# Mutations in an antibody Fv modelled against a DUF6555 family protein

The target was a DUF6555 family protein from Pseudomonas sp. HR96.

Target sequence: MSKKLYIISYHLHGQPKQFPIHTDQPLTESEAWHWAACDVGVARIPKSTRDKFEKMTKQTAGRFGITDVGYQVR

Starting Fv, numbered sequentially along each chain: VH: QVQLVESGGGLIQPGGSLRLSCAVSGFTFSSAAMTWVRQAPGKGLEWVSVIFKSGLPLYADSVVGRFTISRDNSKNTLYLQMNSLRAEDTAVYYCASRDDPGLSPAYLEYWGQGTLVTVSS VL: DIQMTQSPSTLSASVGDRVTITCRASQSISDDLAWYQQKPGKAPKLLIYDADSLQSGVPSRFSGSGSGTEFTLTISSLQPDDFATYYCQQAYDLESVTFGQGTKVDIK

The two are predicted to dock like this:
């Protein structure tokens, strides 16, 4: 089982941001939005790799100025 | 040992301005959400503002447009710029934070001892 | 905004008593609730987070329960150090964090 490095990108009030995460599962769009919210600081970091992510919708994250979330395997 | 120390309070006339500071030591300031909470004399606690590690600020409706929260991570210092002060802003102002990123940033684990702001003619 | 209403506003109790304070939210906040203790002239102190999780260093006589709209703080056997004012706080809406109005616990 190999871990992958993802680069997550987003905008915070129009300012571009990016950061890396390591995971042993393919990222989903929902998870990428949650990690972006964690990077901003509005969402809790999950306790374990098996923790169920709270779904972070575009509408929920958008209230904090988070837009244009994307991710890419490195 | 965690320490949060507020300063900058005092007596000011309505319409005046003050800047509060909170000096922080004992945890990683740059990764923490930093919060201001106020308490009017003999009254309860009122959340004022938070600034997240990203620099994103949020404000209570009662202060939005008048107060500006900011942080200087190189100095481990939180600020609150208070403009257009009103009598209703009279309170002890606390800075507060939590260190564990697994907790909600709204939970306030560490508190300073407060600085008094009095807005009076 | 989510209103947090505590009851009672004040209570009198003796050392050794079991004390229960309630907090009601105007809408569901899941378990996103904290309890704080404040003594005169001092800053508040976090006791309970996530409705029922005890903060490090807080005596085990303190406990919390509830979810949704109704929550309780219980002190199983009141000690002299516990005479204080207690506040609940919702952490569900980060854009408008709110506290209850407080419950003062006085010596009988």
């Amino acid at each position: 089982m190999s871990k992958k490095l993802y680069i997550i990108s987003y905008h915070l009030h129009g300012q571009p941001k990016q950061f890396p995460i390591h995971t042993d599962q393919p990222l989903t769009e929902s998870e990428a939005w949650h990690w972006a919210a964690c990077d901003v600081g509005v969402a809790r970091i999950p306790k374990s790799t098996r923790d169920k992510f709270e779904k972070m919708t575009k509408q929920t994250a958008g209230r904090f100025g988070i837009t244009d979330v994307g991710y890419q395997v490195r | 040992q965690v320490q949060l120390v507020e300063s900058g309070g005092g007596l000011i006339q309505p319409g005046g301005s003050l800047r509060l500071s909170c000096a922080v030591s004992g945890f990683t300031f740059s990764s923490a959400a930093m919060t201001w909470v106020r308490q009017a004399p003999g009254k309860g606690l009122e959340w004022v503002s938070v600034i997240f590690k990203s620099g994103l600020p949020l404000y209570a409706d009662s202060v939005v447009g008048r107060f500006t929260i900011s942080r200087d991570n190189s100095k481990n210092t939180l600020y609150l710029q208070m403009n257009s002060l009103r009598a209703e802003d009279t309170a002890v102002y606390y800075c507060a934070s939590r260190d564990d990123p697994g907790l909600s940033p709204a939970y306030l684990e560490y508190w300073g001892q407060g600085t008094l702001v009095t807005v009076s003619s | 905004d989510i209103q947090m209403t505590q009851s009672p506003s004040t209570l009198s109790a003796s050392v050794g008593d079991r004390v229960t304070i309630t907090c009601r939210a105007s809408q569901s906040i899941s378990d996103d609730l904290a309890w704080y203790q404040q003594k005169p002239g001092k800053a508040p102190k976090l006791l309970i987070y996530d409705a029922d999780s005890l903060q490090s260093g807080v005596p085990s006589r303190f406990s919390g329960s509830g979810s949704g709209t109704e929550f309780t703080l219980t002190i199983s056997s009141l000690q002299p150090d516990d005479f204080a004012t207690y506040y609940c706080q919702q952490a569900y809406d980060l854009e408008s964090v709110t506290f209850g109005q407080g419950t003062k616990v006085d010596i009988k």

All structures and effects described here were predicted by a structural model and, though plausible, have not been verified by measurement.

## VL Tyr92→Arg

The prediction was that VL Tyr92→Arg may render the Fv more potent at binding the target than the starting design. The tyrosine, in CDR-L3, had made no stable contact, whereas the arginine formed a salt bridge with Glu54 in a target loop. This new charge pair probably explained the gain, and the design became the reference.

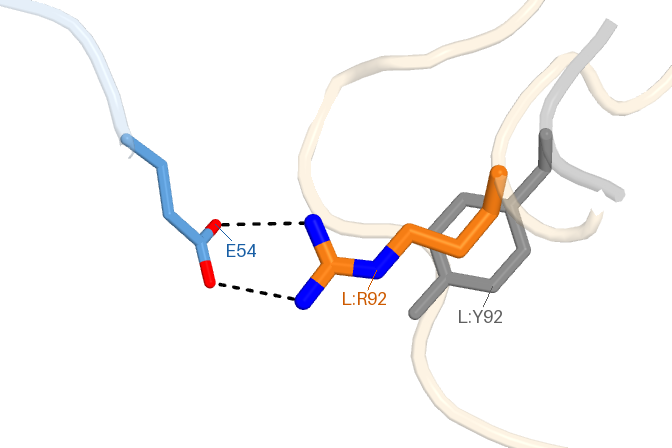
VL Tyr92→Arg beside target Glu54, with the old side chain in gray, the new one in orange and target residues in blue. These views use one predicted model apiece and draw its polar contacts as dashes; some don't hold up in repeat predictions, and the text doesn't count them.

## VH Ser54→Thr + VL Leu94→Ile

VH Ser54→Thr + VL Leu94→Ile was predicted to destabilize binding and was not retained. In CDR-H2, Thr54 kept one hydrogen bond to the backbone of target Val40 but lost the backbone-to-backbone bond, and neighbouring VH Lys53 lost contact with target Gly41. VL Ile94 added target Phe64 to the existing contact with Val42. Threonine's branching may have displaced CDR-H2, although the mutations were not separated.

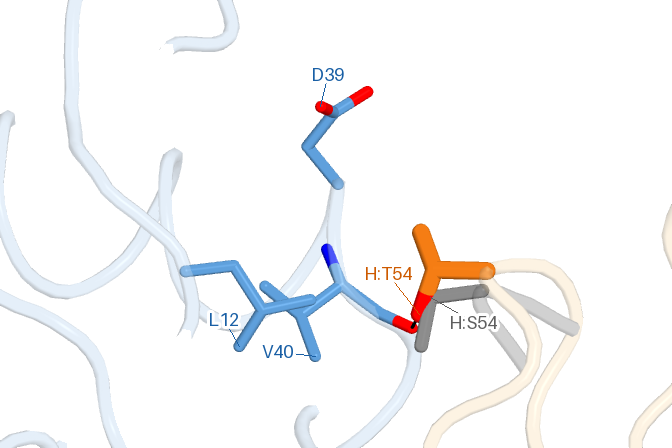
VH Ser54→Thr with target Leu12, Asp39 and Val40.

## VH Leu58→Phe + VH Ser104→Asn + VL Leu94→Phe

With VH Leu58→Phe + VH Ser104→Asn + VL Leu94→Phe in place, predicted binding was far weaker than for the reference, which was kept. VH Leu58 had rested against target Phe64, VL Leu94 against Val42, and VH Ser104 had only grazed Arg44. No reliable binding mode was found. Two bulky rings may have crowded this hydrophobic patch.

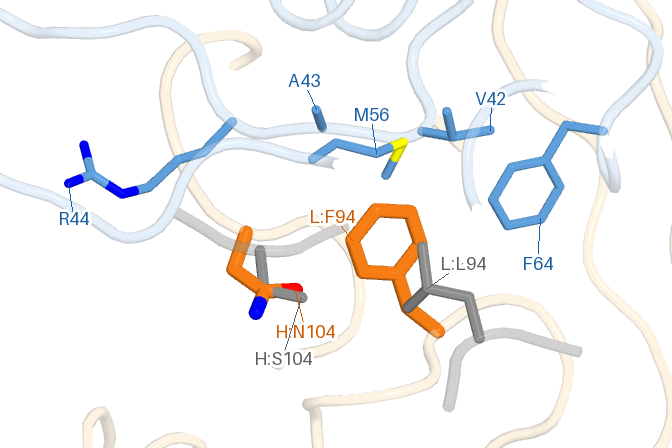
VL Leu94→Phe and VH Ser104→Asn laid onto the reference pose, with target Val42, Ala43, Arg44, Met56 and Phe64.

## VH Phe52→Tyr + VH Pro105→Leu + VL Leu94→Tyr

With VH Phe52→Tyr + VH Pro105→Leu + VL Leu94→Tyr, the computed affinity fell sharply, and the design was discarded. All three original residues had touched target Val42, with VH Phe52 also covering Gly41. The mutant could not be placed with confidence, perhaps because added bulk and hydroxyl groups fitted poorly around one small nonpolar side chain.

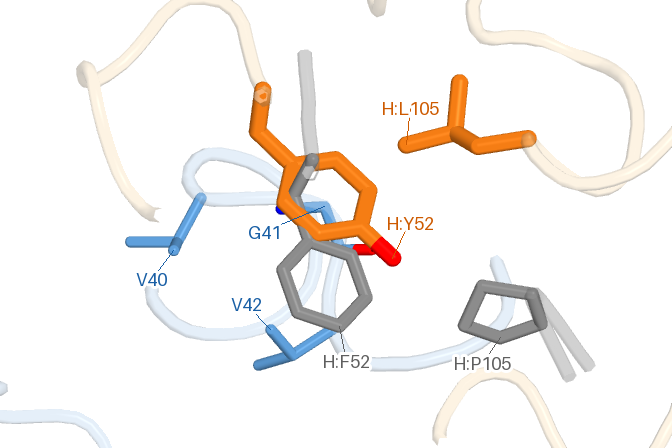
VH Phe52→Tyr and VH Pro105→Leu with target Val40, Gly41 and Val42.

## VH Leu56→Ile + VH Pro101→Ser

The VH Leu56→Ile + VH Pro101→Ser variant was dropped, with much poorer predicted binding. VH Leu56 had lain against target Val40 and Phe64, while VH Pro101 in CDR-H3 had packed against Ile45 and shared a backbone hydrogen bond with it. The new complex was uncertain. Either the shifted branch point of isoleucine or the loss of proline's rigidity could have been responsible.

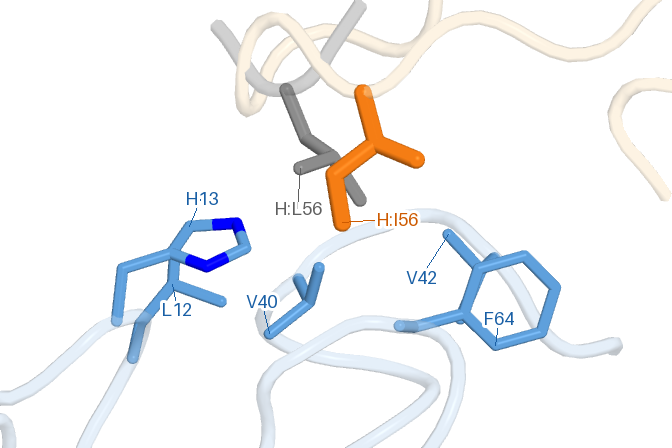
VH Leu56→Ile with target Leu12, His13, Val40, Val42 and Phe64.

## VH Ser104→Asn + VL Glu95→Leu

Modelling suggested that VH Ser104→Asn + VL Glu95→Leu may render the Fv more potent than the reference. VL Glu95 had formed a salt bridge with target Arg63 and touched Phe64. Leucine packed against both helix residues, and VL Asp93 took over the salt bridge, so nonpolar contact was apparently gained while Arg63 stayed paired. VH Asn104, like the serine, only brushed target Arg44. Both mutations entered the reference.

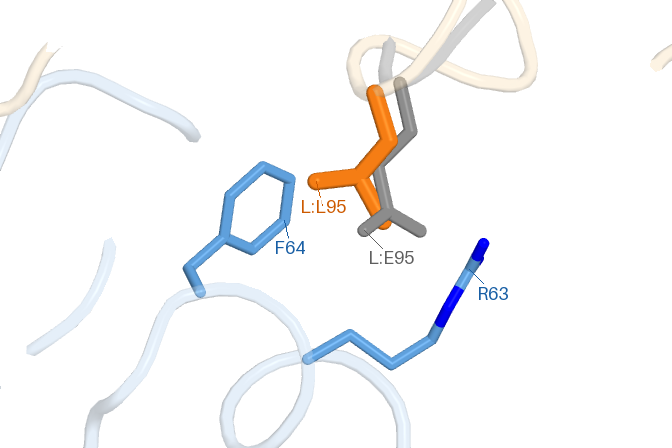
VL Glu95→Leu with target Arg63 and Phe64.

## VH Lys53→Ser + VH Leu103→Ile + VH Pro105→Asn

VH Lys53→Ser + VH Leu103→Ile + VH Pro105→Asn was computed to be strongly destabilizing for binding and was rejected. VH Lys53 had packed against target Asp39 and Gly41, whereas the short serine scarcely reached Val40 and Gly41. VH Asn105 exchanged proline's contact with target Val42 for a hydrogen bond to the Gly41 backbone, and VH position 103 remained peripheral. The new bond seemingly did not repay the lost packing.

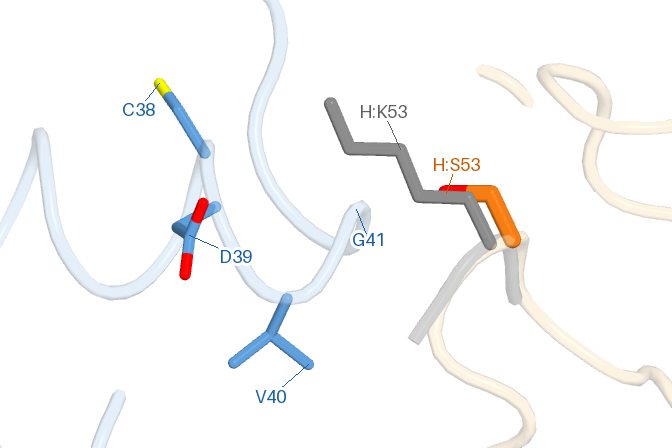
VH Lys53→Ser with target Cys38, Asp39, Val40 and Gly41.

## VH Leu56→Met + VH Leu58→Pro

With VH Leu56→Met + VH Leu58→Pro in place, modelled binding was weaker than for the reference, and neither was kept. VH Met56 left target Val40 and Phe64 to pack against and hydrogen-bond with His13, while VH Pro58 lost Phe64. The surroundings rearranged: VH Phe52 traded target Gly41 for Phe64, VH Lys53 traded its packing for a salt bridge with Asp39, and VH Pro105 reached Ala43. These contacts appeared not to replace those of the two leucines.

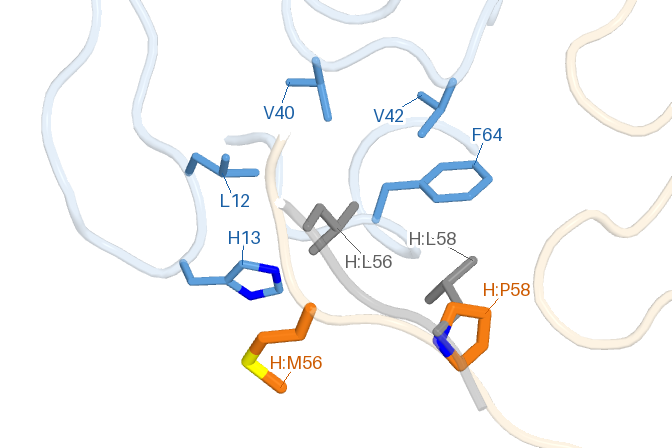
VH Leu56→Met and VH Leu58→Pro with target Leu12, His13, Val40, Val42 and Phe64.

## VH Phe52→Arg + VH Pro101→Trp

With VH Phe52→Arg + VH Pro101→Trp, predicted affinity dropped steeply, leaving the reference unchanged. A charge replaced the ring that had covered target Gly41 and Val42, and a large indole replaced the compact proline at Ile45. No dependable complex emerged, and either change could have disturbed the fit along this target loop.

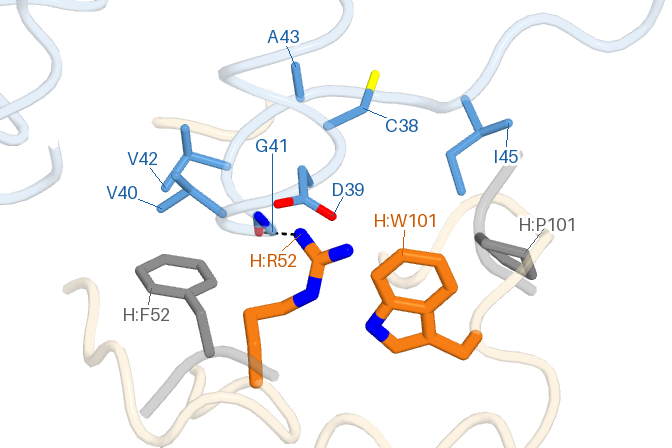
VH Phe52→Arg and VH Pro101→Trp with target Cys38 through Ala43 and Ile45.

## VH Leu103→Tyr + VH Asn104→Arg

The VH Leu103→Tyr + VH Asn104→Arg variant was expected to bind far worse and was set aside. Both CDR-H3 residues had made only marginal contact with target Arg44, and the mutant had no well-defined pose. Repulsion between VH Arg104 and target Arg44 was possible, but the contacts did not explain so large a loss.

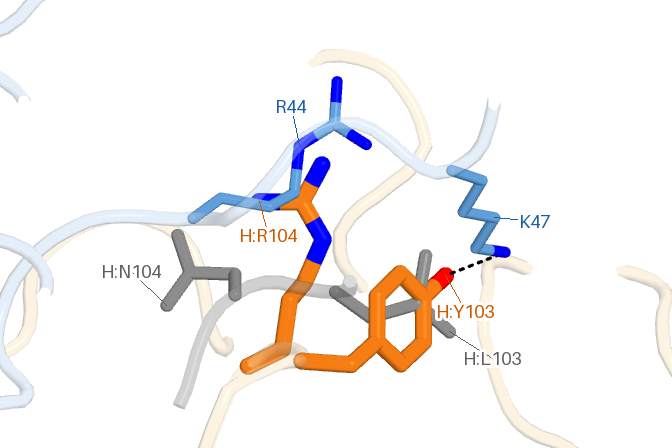
VH Leu103→Tyr and VH Asn104→Arg with target Arg44 and Lys47.

## VL Leu95→Ile

By prediction, VL Leu95→Ile may leave the Fv about as potent as the reference. Isoleucine packed against target Arg63 and Phe64 just as leucine had, suggesting that either aliphatic shape suited this helix surface. Leucine was retained.

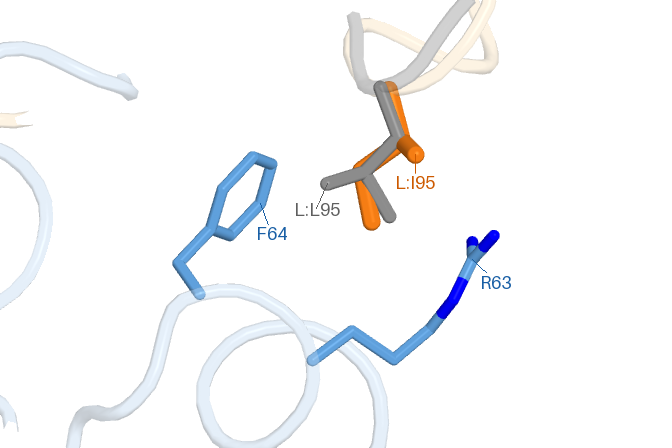
VL Leu95→Ile with target Arg63 and Phe64.

## VH Leu58→Glu + VL Leu95→Phe

VH Leu58→Glu + VL Leu95→Phe was modelled as severely destabilizing for binding and was not adopted. Both leucines had contacted target Phe64, with VL Leu95 also touching Arg63. The model could not settle on a pose. A carboxylate beside the target's aromatic ring, or excess bulk at VL position 95, may have spoiled the packing.

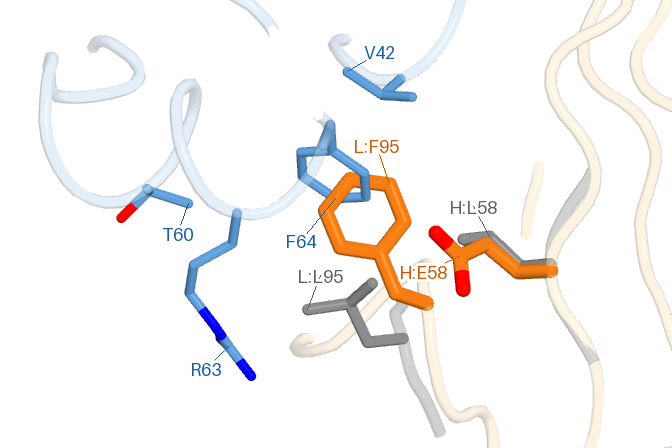
VL Leu95→Phe and VH Leu58→Glu laid onto the reference pose, with target Val42, Thr60, Arg63 and Phe64.

## VH Phe52→Trp + VH Leu58→Ser + VL Leu95→Asn

With VH Phe52→Trp + VH Leu58→Ser + VL Leu95→Asn in place, computed binding was much weaker, and the reference stood. The mutations enlarged the ring over target Gly41 and Val42 and made two partners of Phe64 polar. No trustworthy pose remained, plausibly because much of the hydrophobic interface had changed at once.

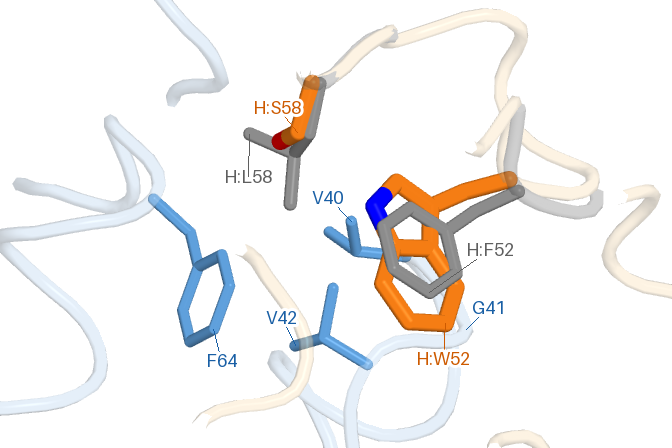
VH Phe52→Trp and VH Leu58→Ser laid onto the reference pose, with target Val40, Gly41, Val42 and Phe64.

## VH Leu103→Arg

With VH Leu103→Arg, the expected affinity fell a long way, and the design was rejected. The leucine had only skimmed target Arg44, yet the mutant could not be positioned reliably. Target Arg44 and Lys47 might have repelled the added charge in this version of CDR-H3, but the contacts gave no clear explanation.

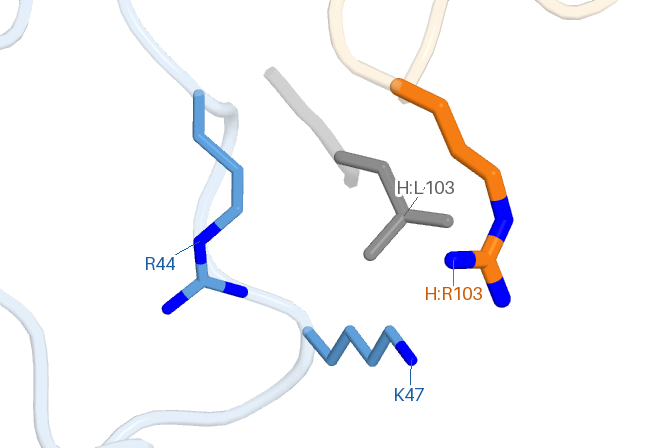
VH Leu103→Arg with target Arg44 and Lys47.

## VH Arg98→Asn + VH Gly102→Phe + VH Leu103→Arg

The VH Arg98→Asn + VH Gly102→Phe + VH Leu103→Arg variant was predicted to bind better and became the reference. VH Gly102 had hardly reached the target, whereas phenylalanine packed against Ile45, Pro46 and Lys47. VH position 98 had no stable contact before or after, and VH Arg103 only grazed target Arg44.

Because Leu103→Arg alone had been harmful, its effect evidently depended on its neighbours. The new ring was the most visible source of the gain, although removing VH Arg98 also offset the added charge, and neither change was tested alone.

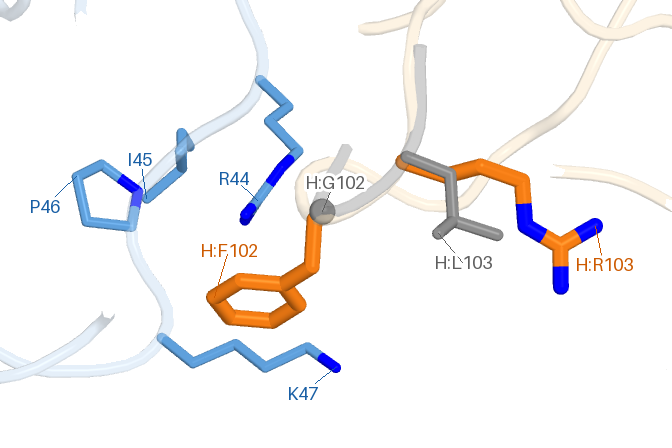
VH Gly102→Phe and VH Leu103→Arg with target Arg44, Ile45, Pro46 and Lys47.

## VL Leu95→Ser

The model indicated that VL Leu95→Ser may render the Fv less potent than the reference, so leucine was kept. Serine lost the packing against target Arg63 and Phe64, and the salt bridge from VL Asp93 to Arg63 also disappeared. A medium-sized nonpolar side chain here thus seemed to support the neighbouring charge pair as well.

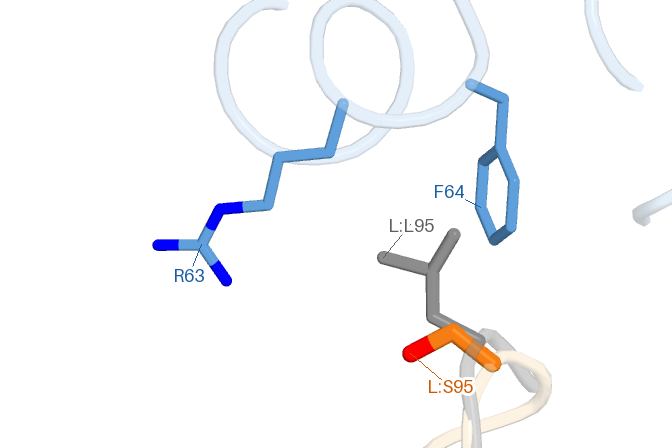
VL Leu95→Ser with target Arg63 and Phe64.

## VH Arg103→Lys + VH Asn104→Ser + VL Arg92→Lys

VH Arg103→Lys + VH Asn104→Ser + VL Arg92→Lys was predicted to be roughly neutral for binding and was not carried forward. VL Lys92 preserved the salt bridge with target Glu54, suggesting that either positive residue served, and both VH positions remained at the fringe of Arg44. VL Asp32 and Asp50 regained salt bridges with target Arg44 seen in the starting design, without net benefit.

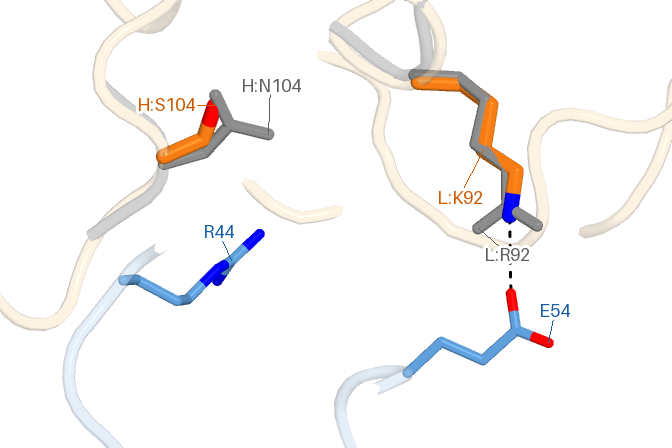
VL Arg92→Lys and VH Asn104→Ser with target Arg44 and Glu54.

## VH Phe52→Asn + VL Asp93→Gln + VL Leu95→Asp

With VH Phe52→Asn + VL Asp93→Gln + VL Leu95→Asp in place, predicted binding was far weaker, and the design was discarded. The mutations removed the ring over target Gly41 and Val42, the charge paired with Arg63, and the leucine against Arg63 and Phe64. The pose became unreliable, and the loss could not be assigned to any one of them.

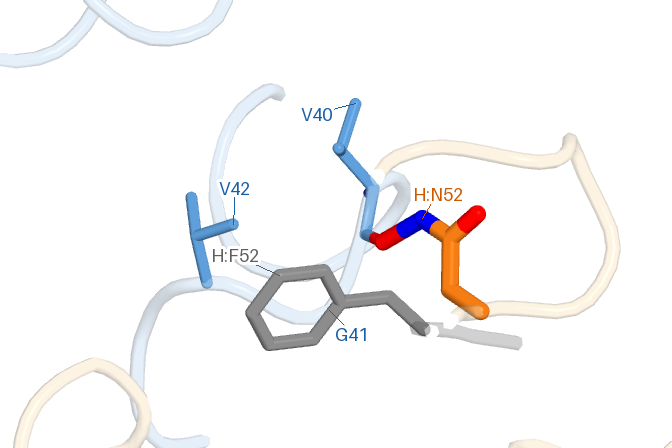
VH Phe52→Asn with target Val40, Gly41 and Val42.

## Final design and the preferences of the target

The best design carried VH Arg98→Asn + VH Gly102→Phe + VH Leu103→Arg + VH Ser104→Asn + VL Tyr92→Arg + VL Glu95→Leu. It had a confidently modelled interface and was predicted to bind far better than the starting Fv.

Final sequence: VH: QVQLVESGGGLIQPGGSLRLSCAVSGFTFSSAAMTWVRQAPGKGLEWVSVIFKSGLPLYADSVVGRFTISRDNSKNTLYLQMNSLRAEDTAVYYCASNDDPFRNPAYLEYWGQGTLVTVSS VL: DIQMTQSPSTLSASVGDRVTITCRASQSISDDLAWYQQKPGKAPKLLIYDADSLQSGVPSRFSGSGSGTEFTLTISSLQPDDFATYYCQQARDLLSVTFGQGTKVDIK

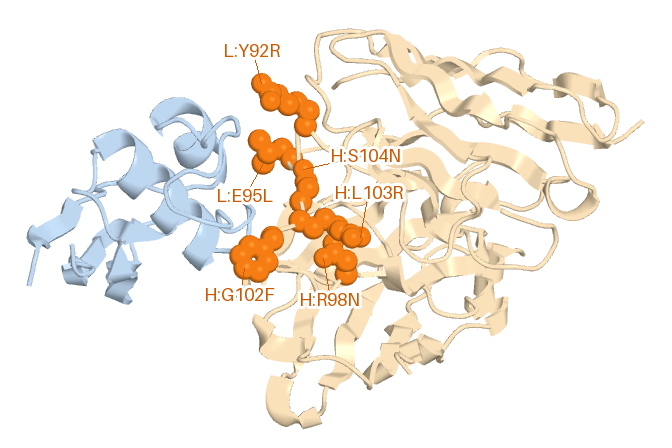
The final complex, with the target in pale blue, the Fv in pale orange and side chains that differ from the start as orange spheres.

The predictions favored close nonpolar packing around target Val40, Gly41, Val42 and Phe64, supplied by VH Phe52, Leu56, Leu58 and Pro105 and by VL Leu94 and Leu95, with isoleucine equally acceptable at VL position 95. Along the target's 39–47 stretch, they favored the long VH Lys53 against Asp39 and Gly41, the small VH Ser54 and rigid VH Pro101 for backbone hydrogen bonds to Val40 and Ile45, and a phenylalanine at VH position 102 against Ile45, Pro46 and Lys47. The preferred charge pairs were arginine or lysine at VL position 92 with target Glu54, and VL Asp93 with target Arg63.

The predictions disfavored designs that placed polar, charged or bulkier side chains in the hydrophobic patch or replaced either CDR-H3 proline, although most of this evidence came from combined mutations. They also argued against adding positive charge near target Arg44 and Lys47 without other changes to CDR-H3, since arginine at VH position 103 was tolerated only alongside VH Asn98 and Phe102.